# Side-chain replacements in a minibinder against a SnoaL-like protein

The target was a SnoaL-like domain-containing protein from Bacteroidota.

Target sequence: MNTQQVANRLVELCRQGENMQALKELYAQDIVSKEMPGSPNEVTSGIDAVIKKSEDWYASVEEYHGGEISEPVVAENHFSCTMKMDCTFKEQGRMQIEEVCVYKVNDGKITEEQFFYSMPN

Starting binder sequence: GLIPLFPLLVVRHVMPEMTDERVRELFRRVARTQSREAMRDFVEYFKAVNDNEAAIRFLERFLRQ

Computed backbone of the complex, before any changes:
């Protein structure tokens, strides 16, 4: 798969709520996942650790109310999209989440991801 | 300014470290009150019962805002 095909497939799976399938199908074994600089979990390496991070996130959610994923924007071996989610969290109630997601593709697999959102100064 | 952002970033970055029931109770109080005092109480108790320095440093950033 080329970068555009990977991007289209990721967005398709995420729109269907098949986020764990996207990890299984599209992520490299040596994936590097990055949060905003200064976060306690800034870098997560390896598919098992990324799966664990995703599982912890879903475990914190009580109810999903909806969301929106932009069409992907592709440049050579990178693509980006925005993701918006409206969720009720078990401990904190209802919140809206919005982020920019950037992905690097190599040999038909996502090898890096990074998420961007507001942080304290 | 950052109190509405605080619960989201705690859920995103700190939640796996919140195994203590009192920590979770104090975190729920932040949502209920939306106050800096509740946030401070949560952060101070988290620091007292956890030894994850990266999580502690991250939470302390909110007290300085």
């Amino acid at each position: 798969m080329n970068t555009q095909q990977v991007a289209n497939r990721l967005v398709e799976l995420c729109r269907q709520g098949e986020n764990m399938q996207a990890l299984k199908e599209l992520y490299a074994q040596d994936i590097v996942s990055k949060e905003m600089p200064g976060s306690p979990n800034e870098v997560t390496s390896g598919i098992d650790a990324v799966i664990k991070k995703s599982e912890d996130w879903y475990a914190s959610v009580e109810e999903y109310h909806g969301g929106e994923i932009s069409e992907p924007v592709v440049a050579e071996n990178h693509f980006s999209c925005t993701m918006k989610m409206d969720c009720t969290f078990k401990e904190q109630g209802r919140m809206q989440i919005e982020e920019v997601c950037v992905y690097k593709v190599n040999d038909g697999k996502i090898t890096e991801e990074q998420f961007f959102y507001s942080m304290p100064n | 300014g950052l109190i509405p952002l605080f619960p989201l970033l705690v859920v995103r970055h700190v939640m796996p470290e919140m195994t203590d029931e009192r920590v979770r109770e104090l975190f729920r109080r932040v949502a209920r009150t939306q106050s800096r005092e509740a946030m401070r109480d949560f952060v101070e108790y988290f620091k007292a019962v956890n030894d994850n320095e990266a999580a502690i440093r991250f939470l302390e950033r909110f007290l300085r805002q």

All structures and changes in binding described here came from prediction, and none from measurement.

## V10T+V11A+M18L

The first variant altered three hydrophobic binder residues. V11, in helix 1, rested against target W57 and F89, while V10 and the loop residue M18 had no lasting contact with the target. The combination was predicted to diminish binding, and the starting design remained the incumbent, the best so far. The variant could not be placed reliably on the target, so its contacts offered no explanation.

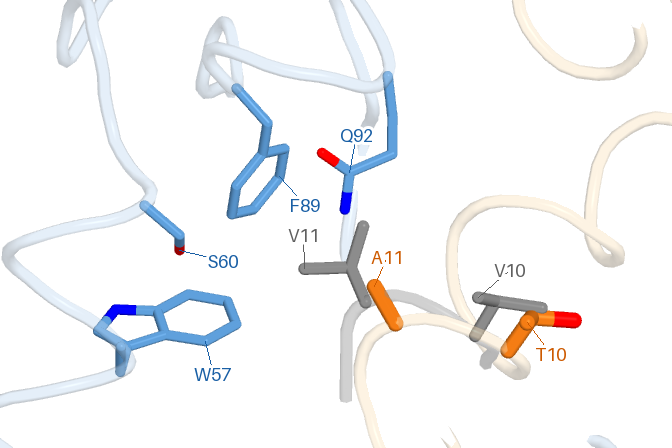
V11A and V10T near target W57, S60, F89 and Q92, with old side chains in gray, new ones in orange and target residues in blue. Each close-up shows one of several predicted models, with close polar atoms joined by dashes; the discussion ignores those that don't recur across predictions.

## H13T+F27T+A54L

Binder H13 lay among target E35, S39, P40, N41 and Y117, hydrogen-bonding to the last two. In helix 2, F27 touched target E91 and Q92, and in helix 4, A54 met target P40. Replacing all three was predicted to be strongly deleterious. No dependable binding geometry emerged, but threonine was plausibly too short to stand in for either ring.

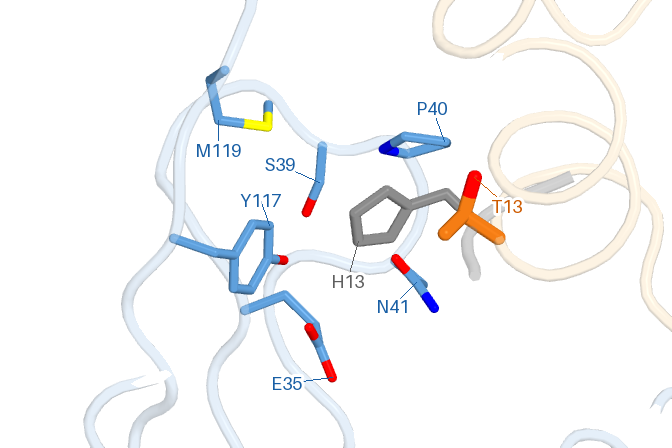
H13T, with the variant overlaid on the earlier design's pose, among target E35, S39, P40, N41 and Y117.

## L5Q+P7V+R12G

These replacements all fell in helix 1. L5 touched target S118 and M119, P7 touched target Q92 and M95, and R12 formed salt bridges with target E35 and E99 while lying against W57 and Y117. Binding was predicted to diminish sharply, and the variant's position was uncertain. Glycine cannot form either salt bridge, a likely cost, although its effect was not isolated.

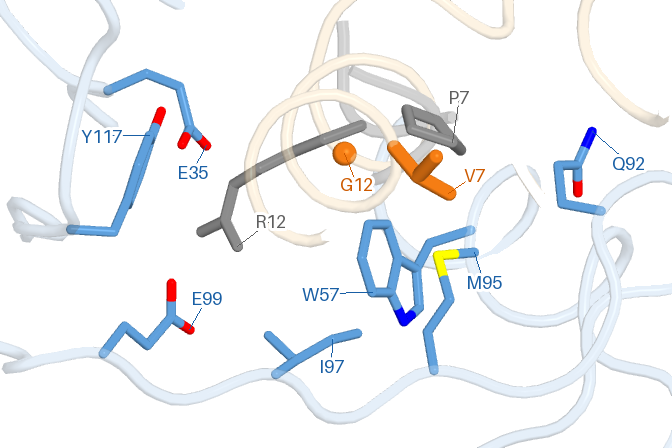
R12G and P7V with target E35, W57, Q92, M95, E99 and Y117.

## P7M+A54Y+F58I

Binder P7, beside target Q92 and M95, was replaced along with two helix 4 residues: A54, on target P40, and F58, across target S39, P40 and M119. This variant was predicted to be highly deleterious and gave no trustworthy complex. Isoleucine may have failed to span the two target loops that the phenyl ring reached, or tyrosine may have crowded the space that held alanine.

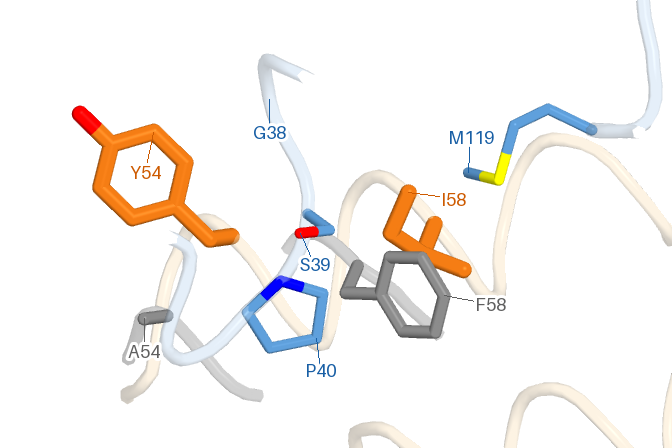
F58I and A54Y beside target G38, S39, P40 and M119.

## V10T+M18L

This pair repeated the first variant without V11A, altering only binder residues that lacked persistent target contacts. It was predicted to diminish binding greatly. No reliable complex was available to explain the loss. Since the first variant had fared less badly, alanine at position 11 appeared to help in this setting.

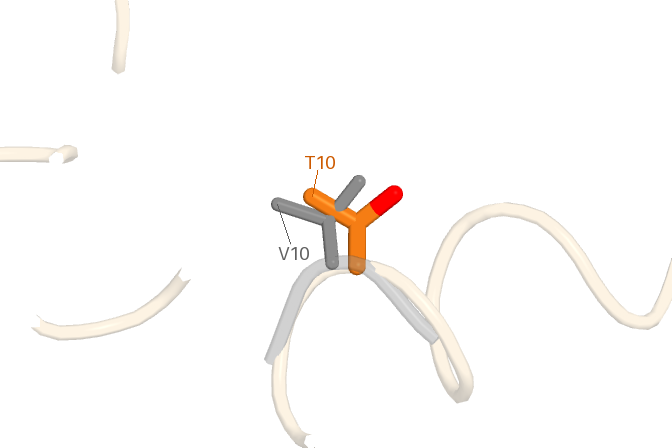
V10T on the binder, with no target residue near enough to be drawn.

## F27L+R28Q+F58G

In helix 2, F27 lay against target E91 and Q92, and R28 formed a salt bridge with that same glutamate. Binder F58 covered target S39, P40 and M119. The three replacements were predicted to be severely deleterious, leaving the starting design as the incumbent. The new contacts could not be established, but removing a charge pair and the whole side chain at position 58 probably sacrificed support on two helices at once.

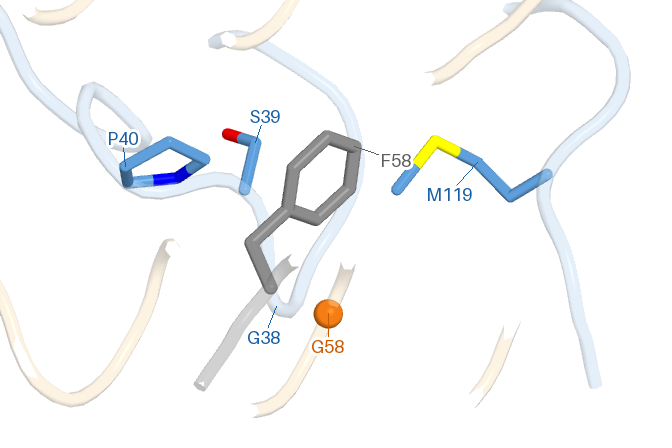
F58G, with the variant overlaid on the earlier design's pose, near target G38, S39, P40 and M119.

## L5R+P7L+T19K

Binder L5 touched target S118 and M119, P7 touched target Q92 and M95, and T19 sat in a loop without a regular target partner. Together the replacements were predicted to boost binding greatly, and the variant became the incumbent.

R5 retained target S118, L7 kept both of proline's partners, and binder L8 gained target M95. Binder L2 left target P120, and hydrogen bonds from the binder to target Q92 and G38 disappeared, so contacts alone hardly explained the gain. Leucine supplies the backbone amide hydrogen that proline lacks and may have steadied helix 1, while the added positive charges may have suited an acidic target.

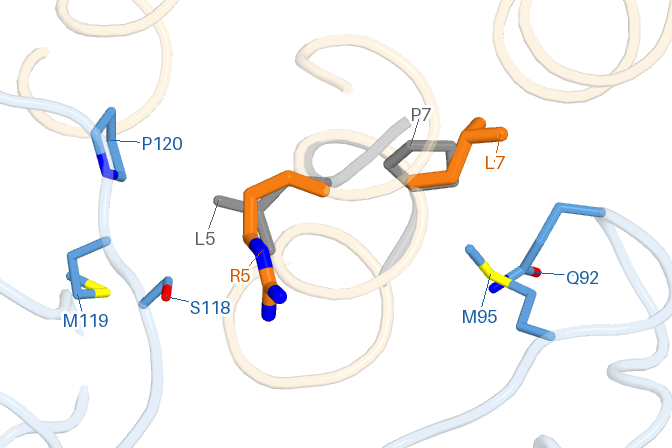
P7L and L5R with target Q92, M95, S118, M119 and P120.

## P4R+F27L+A55V

In the new incumbent, P4 only grazed target M95, A55 only grazed target P40, and F27 lay on target E91 and Q92. This set was predicted to be beneficial and was carried forward.

R4 hydrogen-bonded to the backbone of target Q96, V55 settled against target P40, and L27 preserved the ring's contacts. Binder R5 reached target M119, and binder R24 took over from M15 beside target E91. Turning two marginal contacts into firmer ones was a plausible source of the gain.

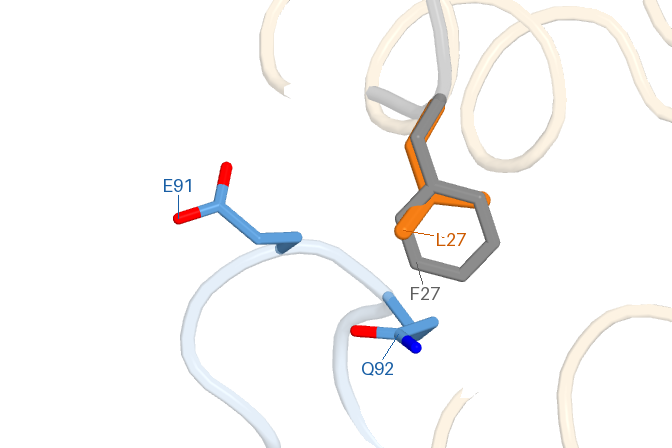
F27L next to target E91 and Q92.

## L8I+L9N+Q65L

Binder L8 rested on target M95 and I97, and L9 on target Y117 and M119. The terminal Q65 touched target P120 and hydrogen-bonded to the backbone of N121. Predicted to diminish binding, the variant was set aside.

I8 kept its partners, but N9 made only glancing contact and L65 lost target N121. Binder R12 also lost its salt bridge to target E35 and its hydrogen bond to Y117. A small polar residue at position 9 probably matched the nonpolar patch poorly.

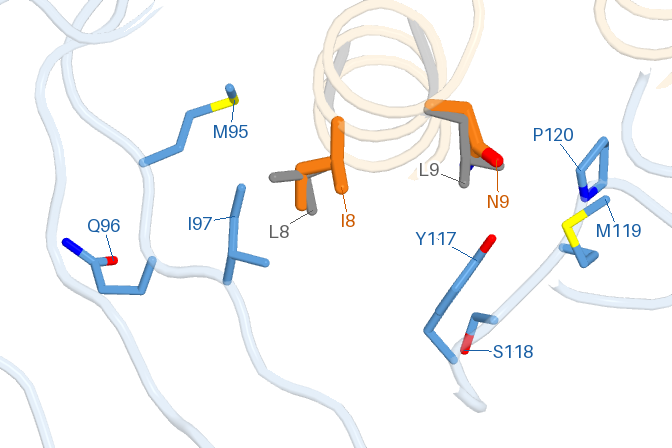
L8I and L9N against target M95, I97, Y117 and M119.

## L8G+F58N

Two hydrophobic binder residues were replaced: L8, on target M95 and I97, and F58, then on target P40 and M119. The pair was predicted to be strongly deleterious. No credible bound arrangement was found, which would fit the loss of nonpolar cover from two separate patches.

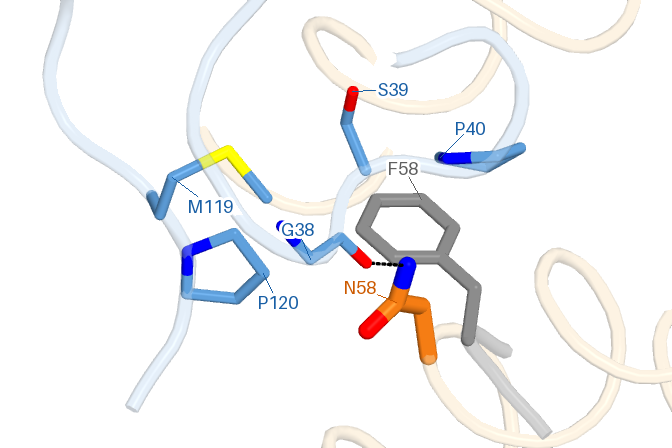
F58N facing target G38, S39, P40, M119 and P120.

## V11A+M18L

In the incumbent, V11 touched target W57, F89 and Q92, whereas M18 still had no stable target contact. These replacements were predicted to boost binding, and both entered the incumbent.

A11 touched only target F89, L18 stayed off the interface, and binder L7 gained a backbone hydrogen bond to target Q92. A smaller side chain may have let helix 1 sit more comfortably, in keeping with the earlier comparison of V10T+M18L with and without V11A.

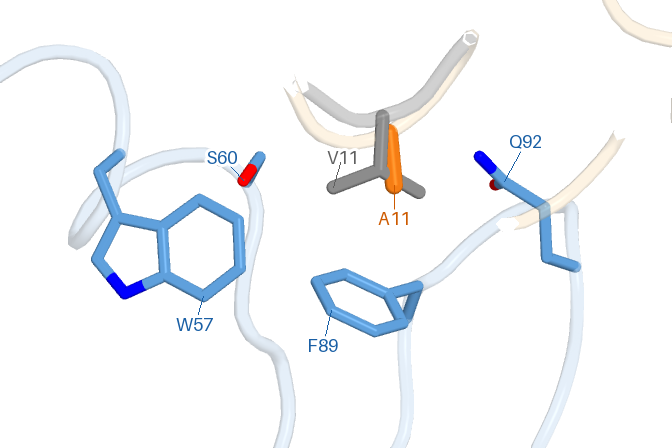
V11A amid target W57, S60, F89 and Q92.

## L7F+F62E

Besides that hydrogen bond, binder L7 had contacts with target Q92 and M95, while F62 in helix 4 lay on target P120. Replacing both was predicted to diminish binding severely, and the resulting geometry was unreliable. Glutamate would forfeit the favorable pairing of an aromatic ring with proline, and phenylalanine may have been too bulky at position 7.

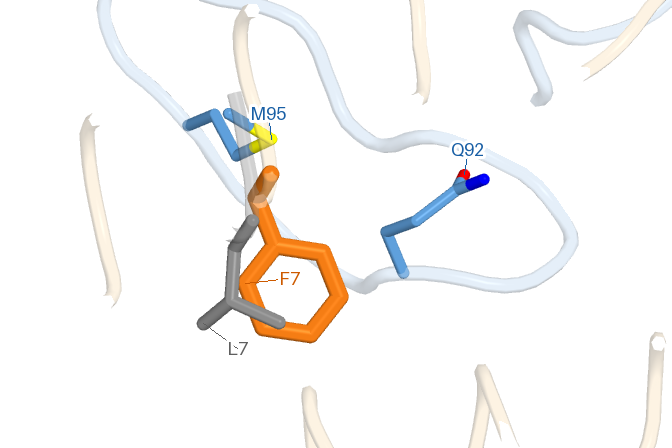
L7F beside target Q92 and M95.

## V10T+Q34R+D41E

Binder V10 now brushed target Q92, while binder Q34, in a loop, and D41, in helix 3, made no sustained target contact. The variant was predicted to be neutral and was not adopted.

T10 formed a hydrogen bond to target Q92 as binder L7 lost its own, perhaps an even exchange. R34 and E41 stayed uninvolved. V10T had appeared in two deleterious variants of the starting design, so its effect may have depended on the surrounding sequence.

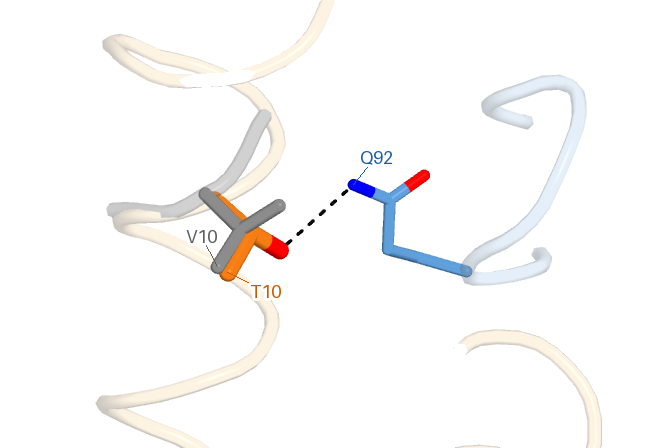
V10T alongside target Q92.

## R4K+L8V+F58W

Each replacement preserved its residue's chemical class. Binder R4 bonded to the backbone of target Q96, L8 touched target M95 and I97, and F58 touched target S39, P40 and M119. The combination was predicted to be deleterious.

K4 had no consistent partner, V8 kept both contacts, and W58 lost target S39. Binder L7 and P16 also parted from target M95 and D56, respectively. Side-chain shape and reach seemed to matter beyond charge or hydrophobicity.

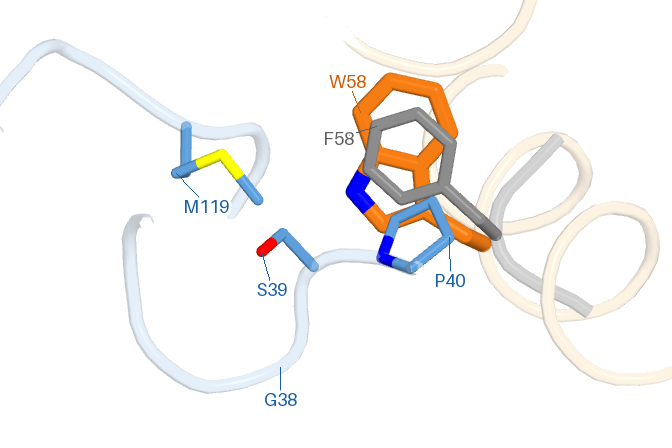
F58W near target G38, S39, P40 and M119.

## R4M+R5E+L8D

This variant made helix 1 more negative. It replaced R4, bonded to the backbone of target Q96; R5, lying along target S118, M119 and P120; and L8, on target M95 and I97. Binding was predicted to diminish.

M4 met target M95 and E5 hydrogen-bonded to the backbone of target M119, but D8 scarcely reached leucine's partners. Binder R12 traded its bonds with target E35 and Y117 for one to the backbone of E98, and binder L7 lost its bond to target Q92. A short carboxylate probably suited the nonpolar strand surface poorly.

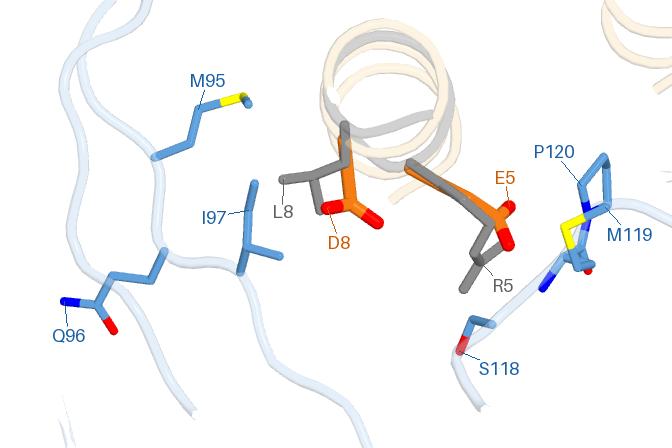
R5E and L8D with target M95, I97, S118, M119 and P120.

## R5L+A11V+L27Y

Binder R5 ran along target S118 to P120, A11 touched target F89, and L27 touched target E91 and Q92. The replacements were predicted to be deleterious, so the incumbent stood.

L5 kept arginine's partners, and Y27 lost target E91, which formed a salt bridge with binder R24. V11 added target Q92 and M95, while binder L7 lost both. Valine may have displaced its neighbor on the helix, again suggesting limited room at position 11.

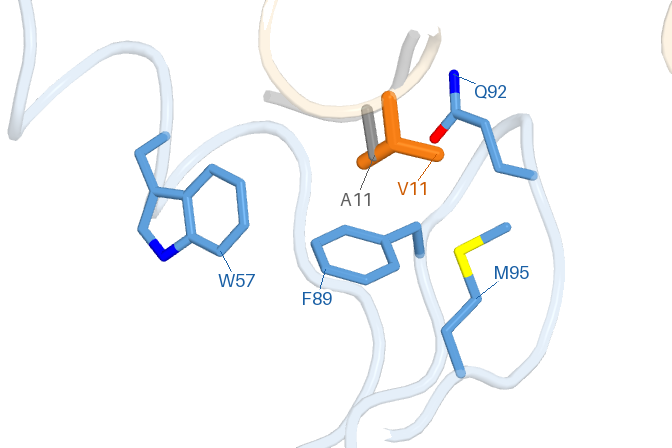
A11V among target W57, F89, Q92 and M95.

## R5L+L7I+L8R

Here an arginine moved along helix 1. In the incumbent, R5 touched target S118 to P120, L7 touched target Q92 and M95, and L8 touched target M95 and I97. The net effect was predicted to be neutral, and the incumbent was retained.

L5 and I7 preserved the packing, R8 kept only target M95, and the hydrogen bonds from binder positions 4 and 7 were lost. The contacts did not show what offset these losses, though arginine's long aliphatic stem may have partly imitated leucine.

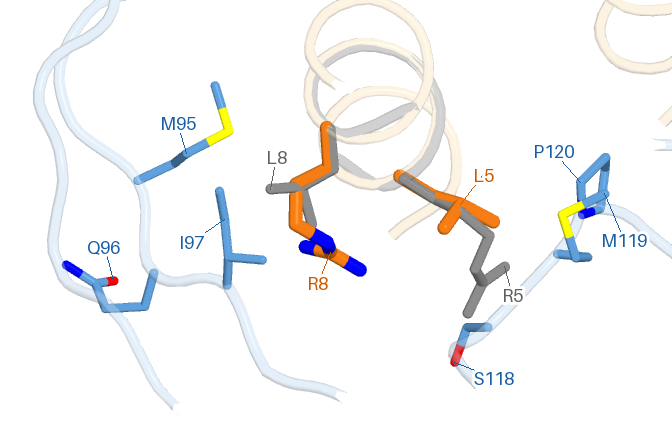
R5L and L8R by target M95, Q96, I97, S118, M119 and P120.

## The final design and the target's preferences

The best design carried P4R+L5R+P7L+V11A+M18L+T19K+F27L+A55V. It was predicted to bind far better than the starting design, with a confidently modelled interface.

Final binder sequence: GLIRRFLLLVARHVMPELKDERVRELLRRVARTQSREAMRDFVEYFKAVNDNEAVIRFLERFLRQ

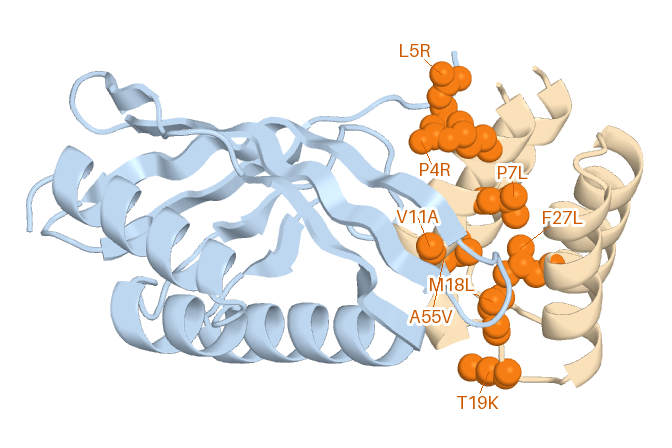
The whole final complex, with the target in pale blue, the binder in pale orange and side chains that differ from the start as orange spheres.

Because replacements came in groups, preferences at single positions remained inferences. In helix 1, the predictions favored R12 pairing with target E35 and E99, H13 bonding to target Y117, and R4 reaching the backbone of target Q96. They favored leucines at positions 7, 8 and 9 against target M95, I97, Y117 and M119, and a small alanine at 11 beside target F89. Leucine at 5, isoleucine at 7 and arginine at 8 were tolerated together.

Elsewhere, the favored binder placed L27 and the positive R28 at target E91, V55 on target P40, F58 between target P40 and M119, and F62 on target P120. Every variant that replaced F58 lost predicted binding. The predictions also argued against sets that removed the side chain of binder R12, shortened H13, put an aromatic ring at position 7, or placed glycine, short polar or acidic residues at the nonpolar contacts of positions 8, 9 and 62.